The starting design is a 119-residue nanobody that sits against a bacterial BolA family transcriptional regulator, covering a helical face and the strands beside it. Nothing here has been tested at the bench: the structures and the effects on binding are all computed.

Target sequence: MITSETLTSYVRKAMPDAQVSVTDKTGALDHLAVRIVSNAFKDKNLLDRHRMVYQALNEPMKDGRIHALEIKADTPDGN

Starting nanobody: EVQLVESGGGLVQPGGSLRLSCAASGFTSERTVHVWVRQAPGKGLEWVATIDDLMGTIDYVDSVKGRFTISRDNAKKSLYLQMNSLRAEDTAVYYCARFDVANPDKFYRGQGTLVTVSS

A model of the two together, with the target as the first chain:
Amino acid sequence: MITSETLTSYVRKAMPDAQVSVTDKTGALDHLAVRIVSNAFKDKNLLDRHRMVYQALNEPMKDGRIHALEIKADTPDGN
Amino acid sequence: EVQLVESGGGLVQPGGSLRLSCAASGFTSERTVHVWVRQAPGKGLEWVATIDDLMGTIDYVDSVKGRFTISRDNAKKSLYLQMNSLRAEDTAVYYCARFDVANPDKFYRGQGTLVTVSS
Repeated sequence: MITSETLTSYVRKAMPDAQVSVTDKTGALDHLAVRIVSNAFKDKNLLDRHRMVYQALNEPMKDGRIHALEIKADTPDGN
Repeated sequence: EVQLVESGGGLVQPGGSLRLSCAASGFTSERTVHVWVRQAPGKGLEWVATIDDLMGTIDYVDSVKGRFTISRDNAKKSLYLQMNSLRAEDTAVYYCARFDVANPDKFYRGQGTLVTVSS
């Protein structure tokens, strides 16, 4: 189980300008929907954006604090 | 040993349809993202579509949205791409691919199947 605060800190370590929104899908803090807004996604396709997020959250994915993740990865321009 | 085998490619006229299949063996993960990518002649790889095992999330590149449908069967043995309203710019070698969300850098890809859309 991971808090949104801890999740946000992992994301911001990789993407310092990130704005992060977290929704707990199950109430157990292990099936999460996240929206991340960062300029780091500029010129990245959706697959690359998702892989960047999985890489940023690699430690909690590997140790089981995050079991399943829905990702919405946008630039500040709203694309 | 992981093996991914694409099939269903061929020559089709503009406006036509094809259904691609991807058979997987040796791969067992419950946290897999399944992917179709394509490579047009002389171009780099372009992401086309994804479907996620656990959350079921589906995403498409804008250029195919509304025309292509990604799906997988309940046993997760096959991945499909239904391609409708095909255009010349869809001509490419199509690859199925996948990765485990905990190892996103380990990207497994098949040999590909050629789709040619031509008058």

Residues are numbered sequentially along each chain, not by an antibody scheme. The binder's CDR3 loop lies across the target's helical residues, including Leu47, Arg51, Tyr54 and Met61, while CDR2 reaches the strand around Ala68. CDR1 meets both the helical face and the loop at Ile66, and the binder's framework residue Trp47 rests against target Asn45, Leu46 and Leu47. Each trial alters the best design so far, called the template, and is compared with it.

## Trial 1: position 101

The change is valine 101 to proline, in CDR3, where the valine touches target Tyr54 and Met61. The variant is predicted to bind far more weakly and is dropped. It has no reliable placement on the target, so new contacts are unknown. Proline restricts the backbone and may distort the loop.

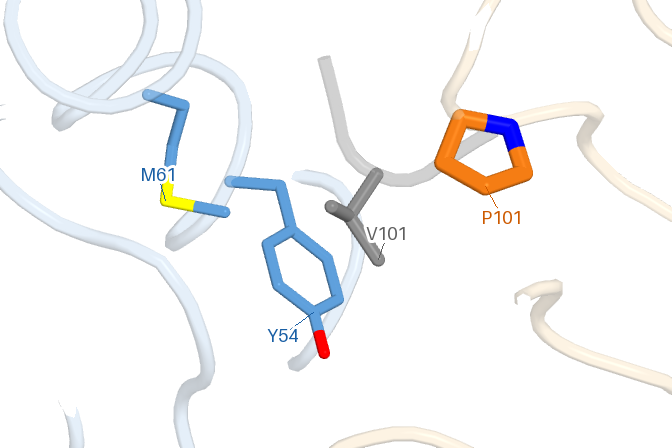
Valine 101 to proline, overlaid on the template's pose, with the old side chain gray, the new one orange, and target Tyr54 and Met61 blue. Dashes in these pictures mark polar contacts in a single prediction; the discussion ignores those that don't recur across predictions.

## Trial 2: position 99

This trial changes phenylalanine 99 to aspartate, replacing a CDR3 ring that lies against target Leu47, Arg51 and Tyr54. Predicted binding is much weaker, and the template stands. The variant's position is uncertain. Although aspartate could in principle pair with arginine, burying a charge in place of a broad nonpolar surface probably costs more.

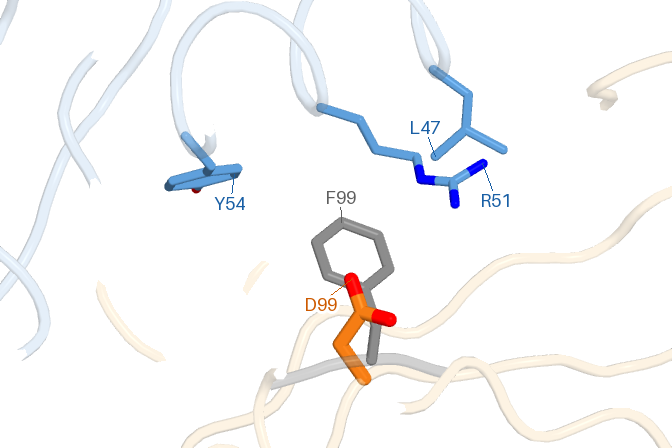
Phenylalanine 99 to aspartate on the template's pose, with target Leu47, Arg51 and Tyr54.

## Trial 3: position 59

In CDR2, aspartate 59 to tyrosine replaces a residue that touches target Leu46. This design is predicted to bind more tightly and becomes the template. Tyr59 keeps that contact, reaches target His50 and hydrogen-bonds to the backbone of Ile71, although binder Met55 loses touch with target Lys25. The ring likely suits its leucine neighbor better than a charge does, and it reaches farther.

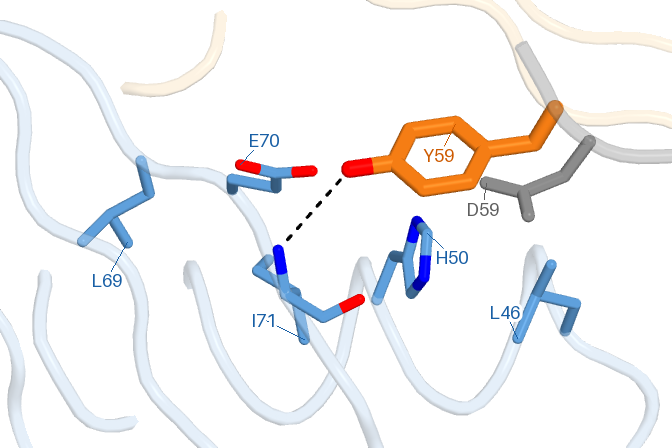
Aspartate 59 to tyrosine, with target Leu46, His50 and Leu69 through Ile71.

## Trial 4: position 104

Next is proline 104 to aspartate. This CDR3 proline nestles against target Arg51, Tyr54 and Gln55, and its backbone hydrogen-bonds to Arg51. The variant is expected to bind far more weakly, so proline stays. No dependable complex emerges; the ring may supply both a snug fit and a stiff loop.

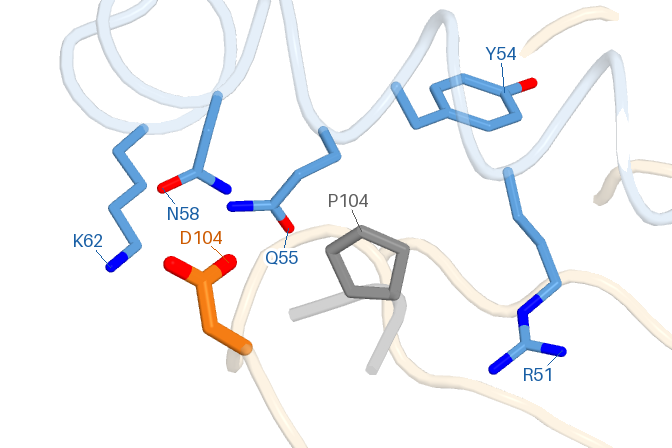
Proline 104 to aspartate on the template's pose, near target Arg51, Tyr54 and Gln55.

## Trial 5: positions 55 and 99

Methionine 55 to serine, in CDR2, accompanies phenylalanine 99 to aspartate. In this template the methionine touches target His31 and Ala68, and the phenylalanine touches Leu47, Arg51 and Tyr54. Together they give much weaker predicted binding, and neither is kept. The model cannot place the variant with confidence. Asp99 may suffice to explain this, leaving the serine's effect unknown.

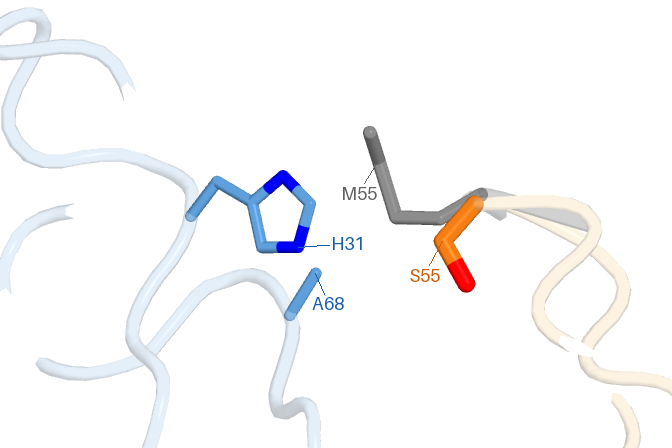
Methionine 55 to serine on the template's pose, with target His31 and Ala68.

## Trial 6: positions 31 and 101

The changes are arginine 31 to tyrosine and valine 101 to leucine. Arg31, in CDR1, touches target Met61 and hydrogen-bonds to its backbone, while Val101 meets Tyr54 and Met61. Predicted to bind far more weakly, the variant is discarded. Its contacts are unresolved. A lost hydrogen bond or crowding by leucine could be responsible, but the two cannot be separated here.

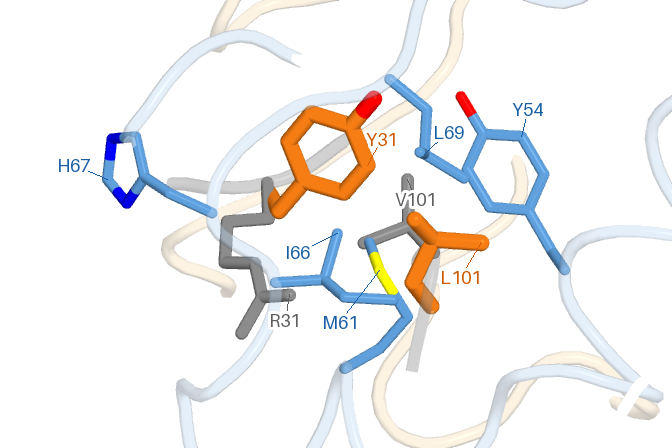
Arginine 31 to tyrosine and valine 101 to leucine on the template's pose, near target Tyr54, Met61 and Ile66.

## Trial 7: position 31

Arginine 31 to threonine alters only the residue that hydrogen-bonds to target Met61. The model predicts much weaker binding, so arginine remains. No trustworthy arrangement is found. Threonine is probably too short to reach the target backbone, and like tyrosine it lacks arginine's flexible, charged set of hydrogen-bond donors.

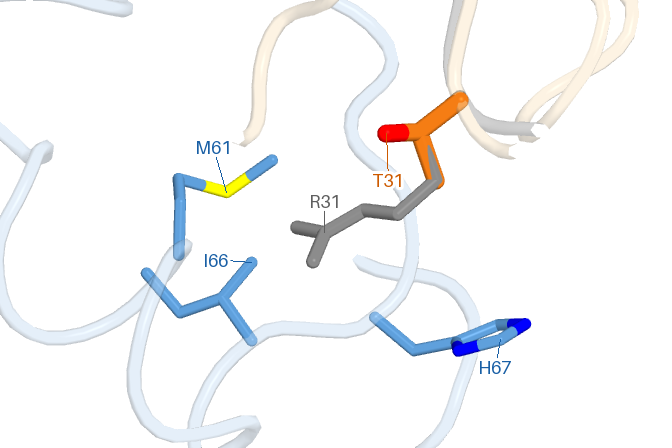
Arginine 31 to threonine on the template's pose, with target Met61, Ile66 and His67.

## Trial 8: position 99

Phenylalanine 99 to aspartate is now made alone in the Tyr59 template, removing the ring from target Leu47, Arg51 and Tyr54. Again the variant is predicted to bind far more weakly and is dropped. Its placement remains doubtful, suggesting that Tyr59 cannot compensate for losing this nonpolar contact.

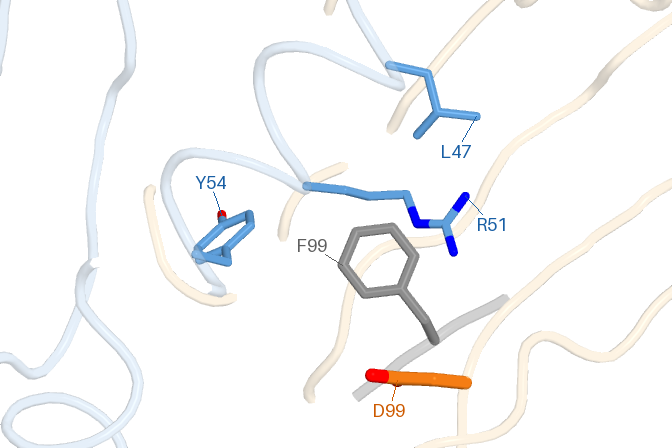
Phenylalanine 99 to aspartate, overlaid on the template's pose beside target Leu47, Arg51 and Tyr54.

## Trial 9: position 107

Phenylalanine 107 to glutamine replaces another CDR3 ring, one touching target Leu47 and Arg51. Binding is computed to be much weaker, and the template is unchanged. Gln107 hydrogen-bonds to Arg51 but gives up the ring's packing, and binder Trp47 loses target Asn45. The likely lesson is that a new hydrogen bond need not repay putting a polar group beside a leucine.

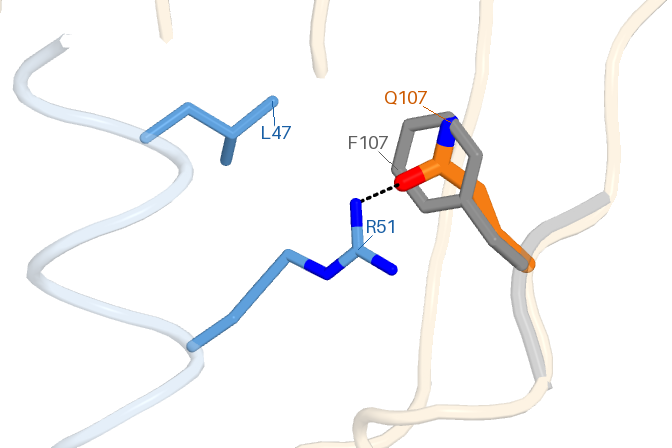
Phenylalanine 107 to glutamine, with target Leu47 and Arg51.

## Trial 10: position 104

Proline 104 to tyrosine puts an aromatic side chain where proline meets target Arg51, Tyr54 and Gln55. The result is predicted to bind far more weakly and is set aside. It finds no convincing position. That residues as different as aspartate and tyrosine fare alike suggests proline's own shape matters.

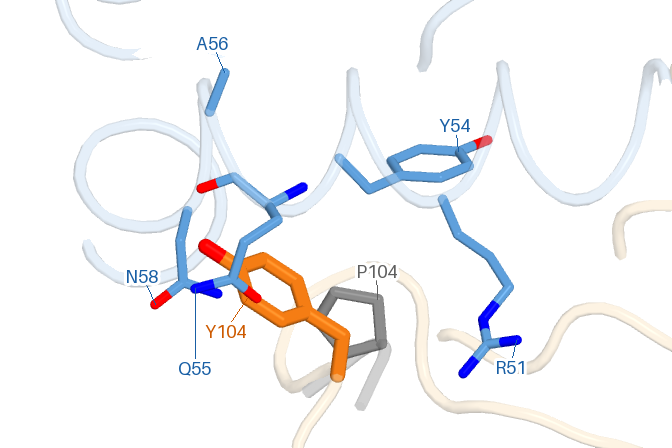
Proline 104 to tyrosine on the template's pose, near target Arg51, Tyr54 and Gln55.

## Trial 11: positions 59 and 102

Tyrosine 59 to isoleucine comes with alanine 102 to serine. The tyrosine contacts target Leu46, His50 and Ile71; the CDR3 alanine touches Lys62 and hydrogen-bonds through its backbone to Asn58. Much weaker binding is predicted, and neither change survives. The geometry is too uncertain to read. Losing tyrosine's ring and hydroxyl is a plausible cause, though serine may contribute.

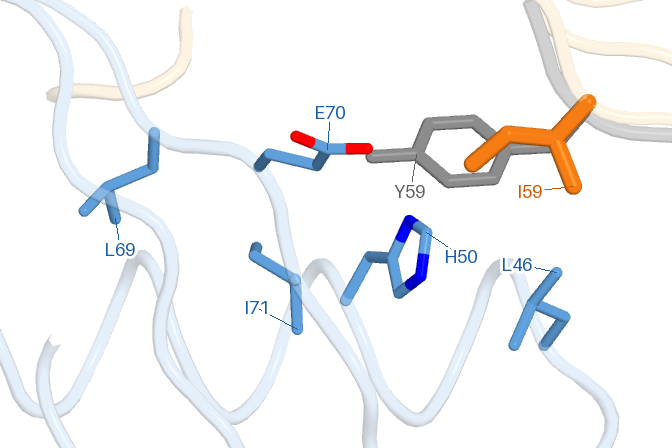
Tyrosine 59 to isoleucine on the template's pose, near target Leu46, His50 and Ile71.

## Trial 12: position 54

Leucine 54 to isoleucine moves a branch point in a CDR2 side chain touching target Ala68. The variant is predicted to bind more tightly and takes over as the template. Ile54 still touches Ala68. Elsewhere, binder Arg31 shifts its packing from target Met61 to His67, binder Thr57 gains target Glu70, and binder Trp47 loses target Asn45. The local contact does not explain the gain, which may reflect a small resettling of the interface.

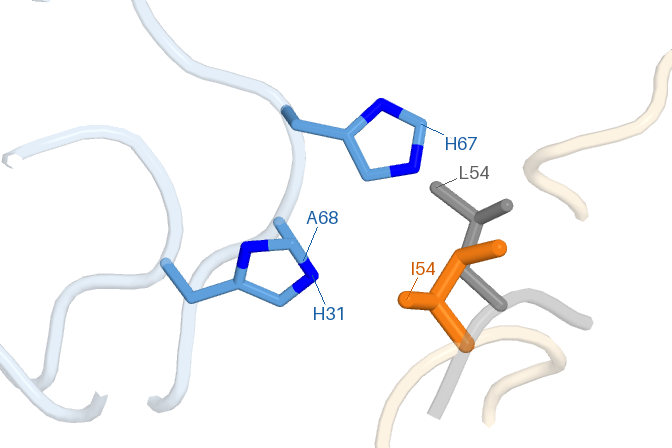
Leucine 54 to isoleucine, with target His31, His67 and Ala68.

## Trial 13: position 55

The change is methionine 55 to glutamate. Methionine now lies among target Lys25, His31, Ala68, Leu69 and Glu70. Predicted binding weakens greatly, so methionine is retained. The new contacts cannot be assigned reliably, but a partly buried negative charge near Glu70 is probably unfavorable, even with Lys25 nearby.

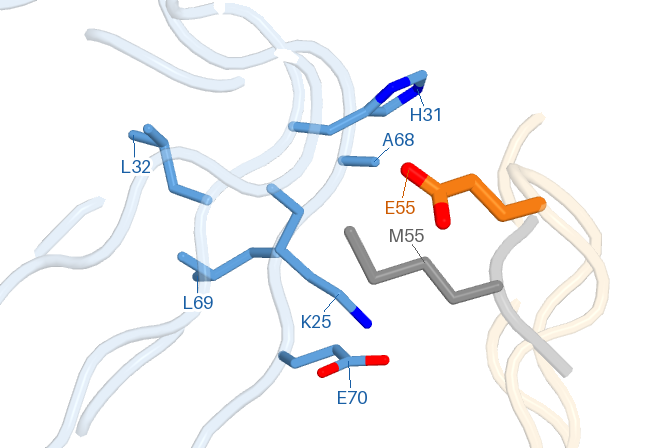
Methionine 55 to glutamate, near target Lys25, His31, Ala68 and Glu70.

## Trial 14: positions 55 and 57

Methionine 55 to lysine brings the opposite charge to that site, alongside threonine 57 to histidine, at a CDR2 residue touching target Glu70. This variant too is predicted to bind far more weakly, and the template holds. No clear binding mode appears. Position 55 may prefer an uncharged chain, although the histidine could also be at fault.

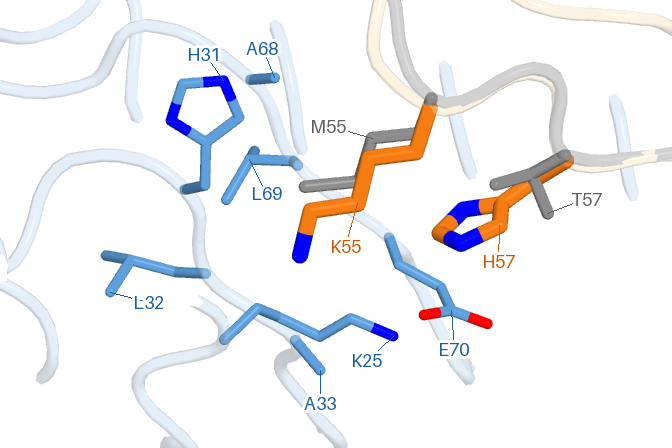
Methionine 55 to lysine and threonine 57 to histidine on the template's pose, near target Lys25, His31 and Glu70.

## Trial 15: positions 102 and 107

Alanine 102 to valine is paired with phenylalanine 107 to leucine. The alanine contacts target Asn58 and Lys62, and the phenylalanine Leu47 and Arg51. Tighter binding is predicted, and both changes enter the template. Val102 keeps alanine's contacts and adds target Met61, whereas Leu107 only grazes Leu47 and Arg51. Binder Trp47 regains target Asn45, and the backbone of binder Asp105 hydrogen-bonds to Arg51. Valine may fill space better while leucine, unlike glutamine, keeps its site nonpolar, but neither can be credited alone.

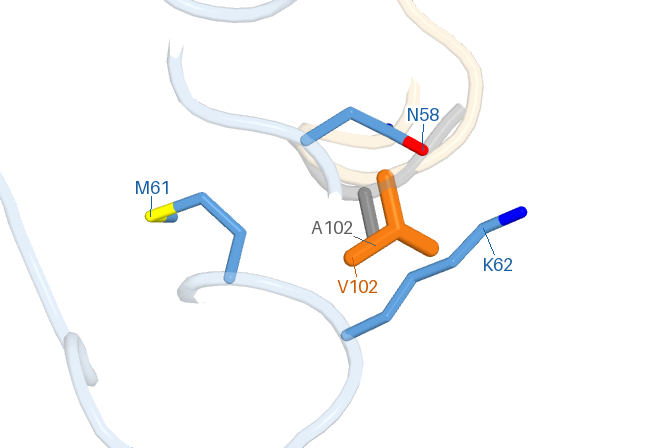
Alanine 102 to valine, with target Asn58, Met61 and Lys62.

## Trial 16: positions 102 and 105

Valine 102 to leucine joins aspartate 105 to serine in CDR3. The valine contacts target Asn58, Met61 and Lys62, and the aspartate's backbone bonds to Arg51. The variant is predicted to bind about as tightly, so the template stays. Both new residues keep the same contacts, probably because backbone hydrogen bonds can survive a side-chain swap and leucine covers much the same surface as valine.

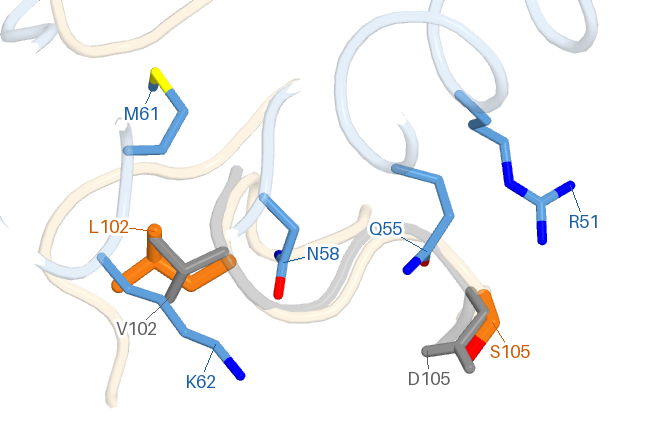
Valine 102 to leucine and aspartate 105 to serine, near target Arg51, Asn58, Met61 and Lys62.

## What the predictions favor

The best design is the template from trial 15, carrying Ile54, Tyr59, Val102 and Leu107. It is predicted to bind far more tightly than the start, and its interface is modelled with confidence.

Final nanobody: EVQLVESGGGLVQPGGSLRLSCAASGFTSERTVHVWVRQAPGKGLEWVATIDDIMGTIYYVDSVKGRFTISRDNAKKSLYLQMNSLRAEDTAVYYCARFDVVNPDKLYRGQGTLVTVSS

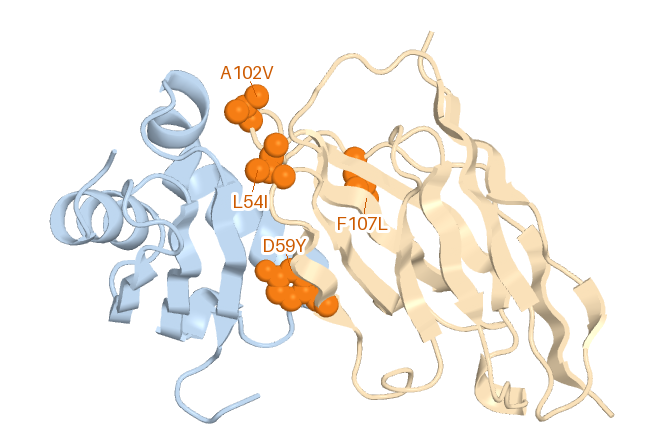
The final complex, with the target pale blue, the binder pale orange, and side chains that differ from the start as orange spheres.

Against the target's helical face, the predictions favor a largely nonpolar CDR3: an aromatic Phe99 over Leu47, Arg51 and Tyr54, a compact Val101 by Tyr54 and Met61, and a rigid Pro104. Valine or leucine appears to suit binder position 102, and phenylalanine or leucine position 107. The loop's backbone adds hydrogen bonds to target Arg51 and Asn58, while binder Val33, Val35 and Trp47, never varied, extend the nonpolar surface.

Toward the strands, the favored binder has isoleucine at 54, a flexible, uncharged methionine at 55, and a tyrosine at 59 that both packs and hydrogen-bonds. Its long Arg31 reaches the target backbone at Met61, Ile66 and His67.

The predictions argue against acidic residues at binder positions 55, 99 and 104, proline at 101, a bulky ring at 104, a short threonine at 31 and a polar glutamine at 107. Even beside the target's charged residues, they favor keeping close nonpolar packing over trading it for a possible salt bridge or hydrogen bond.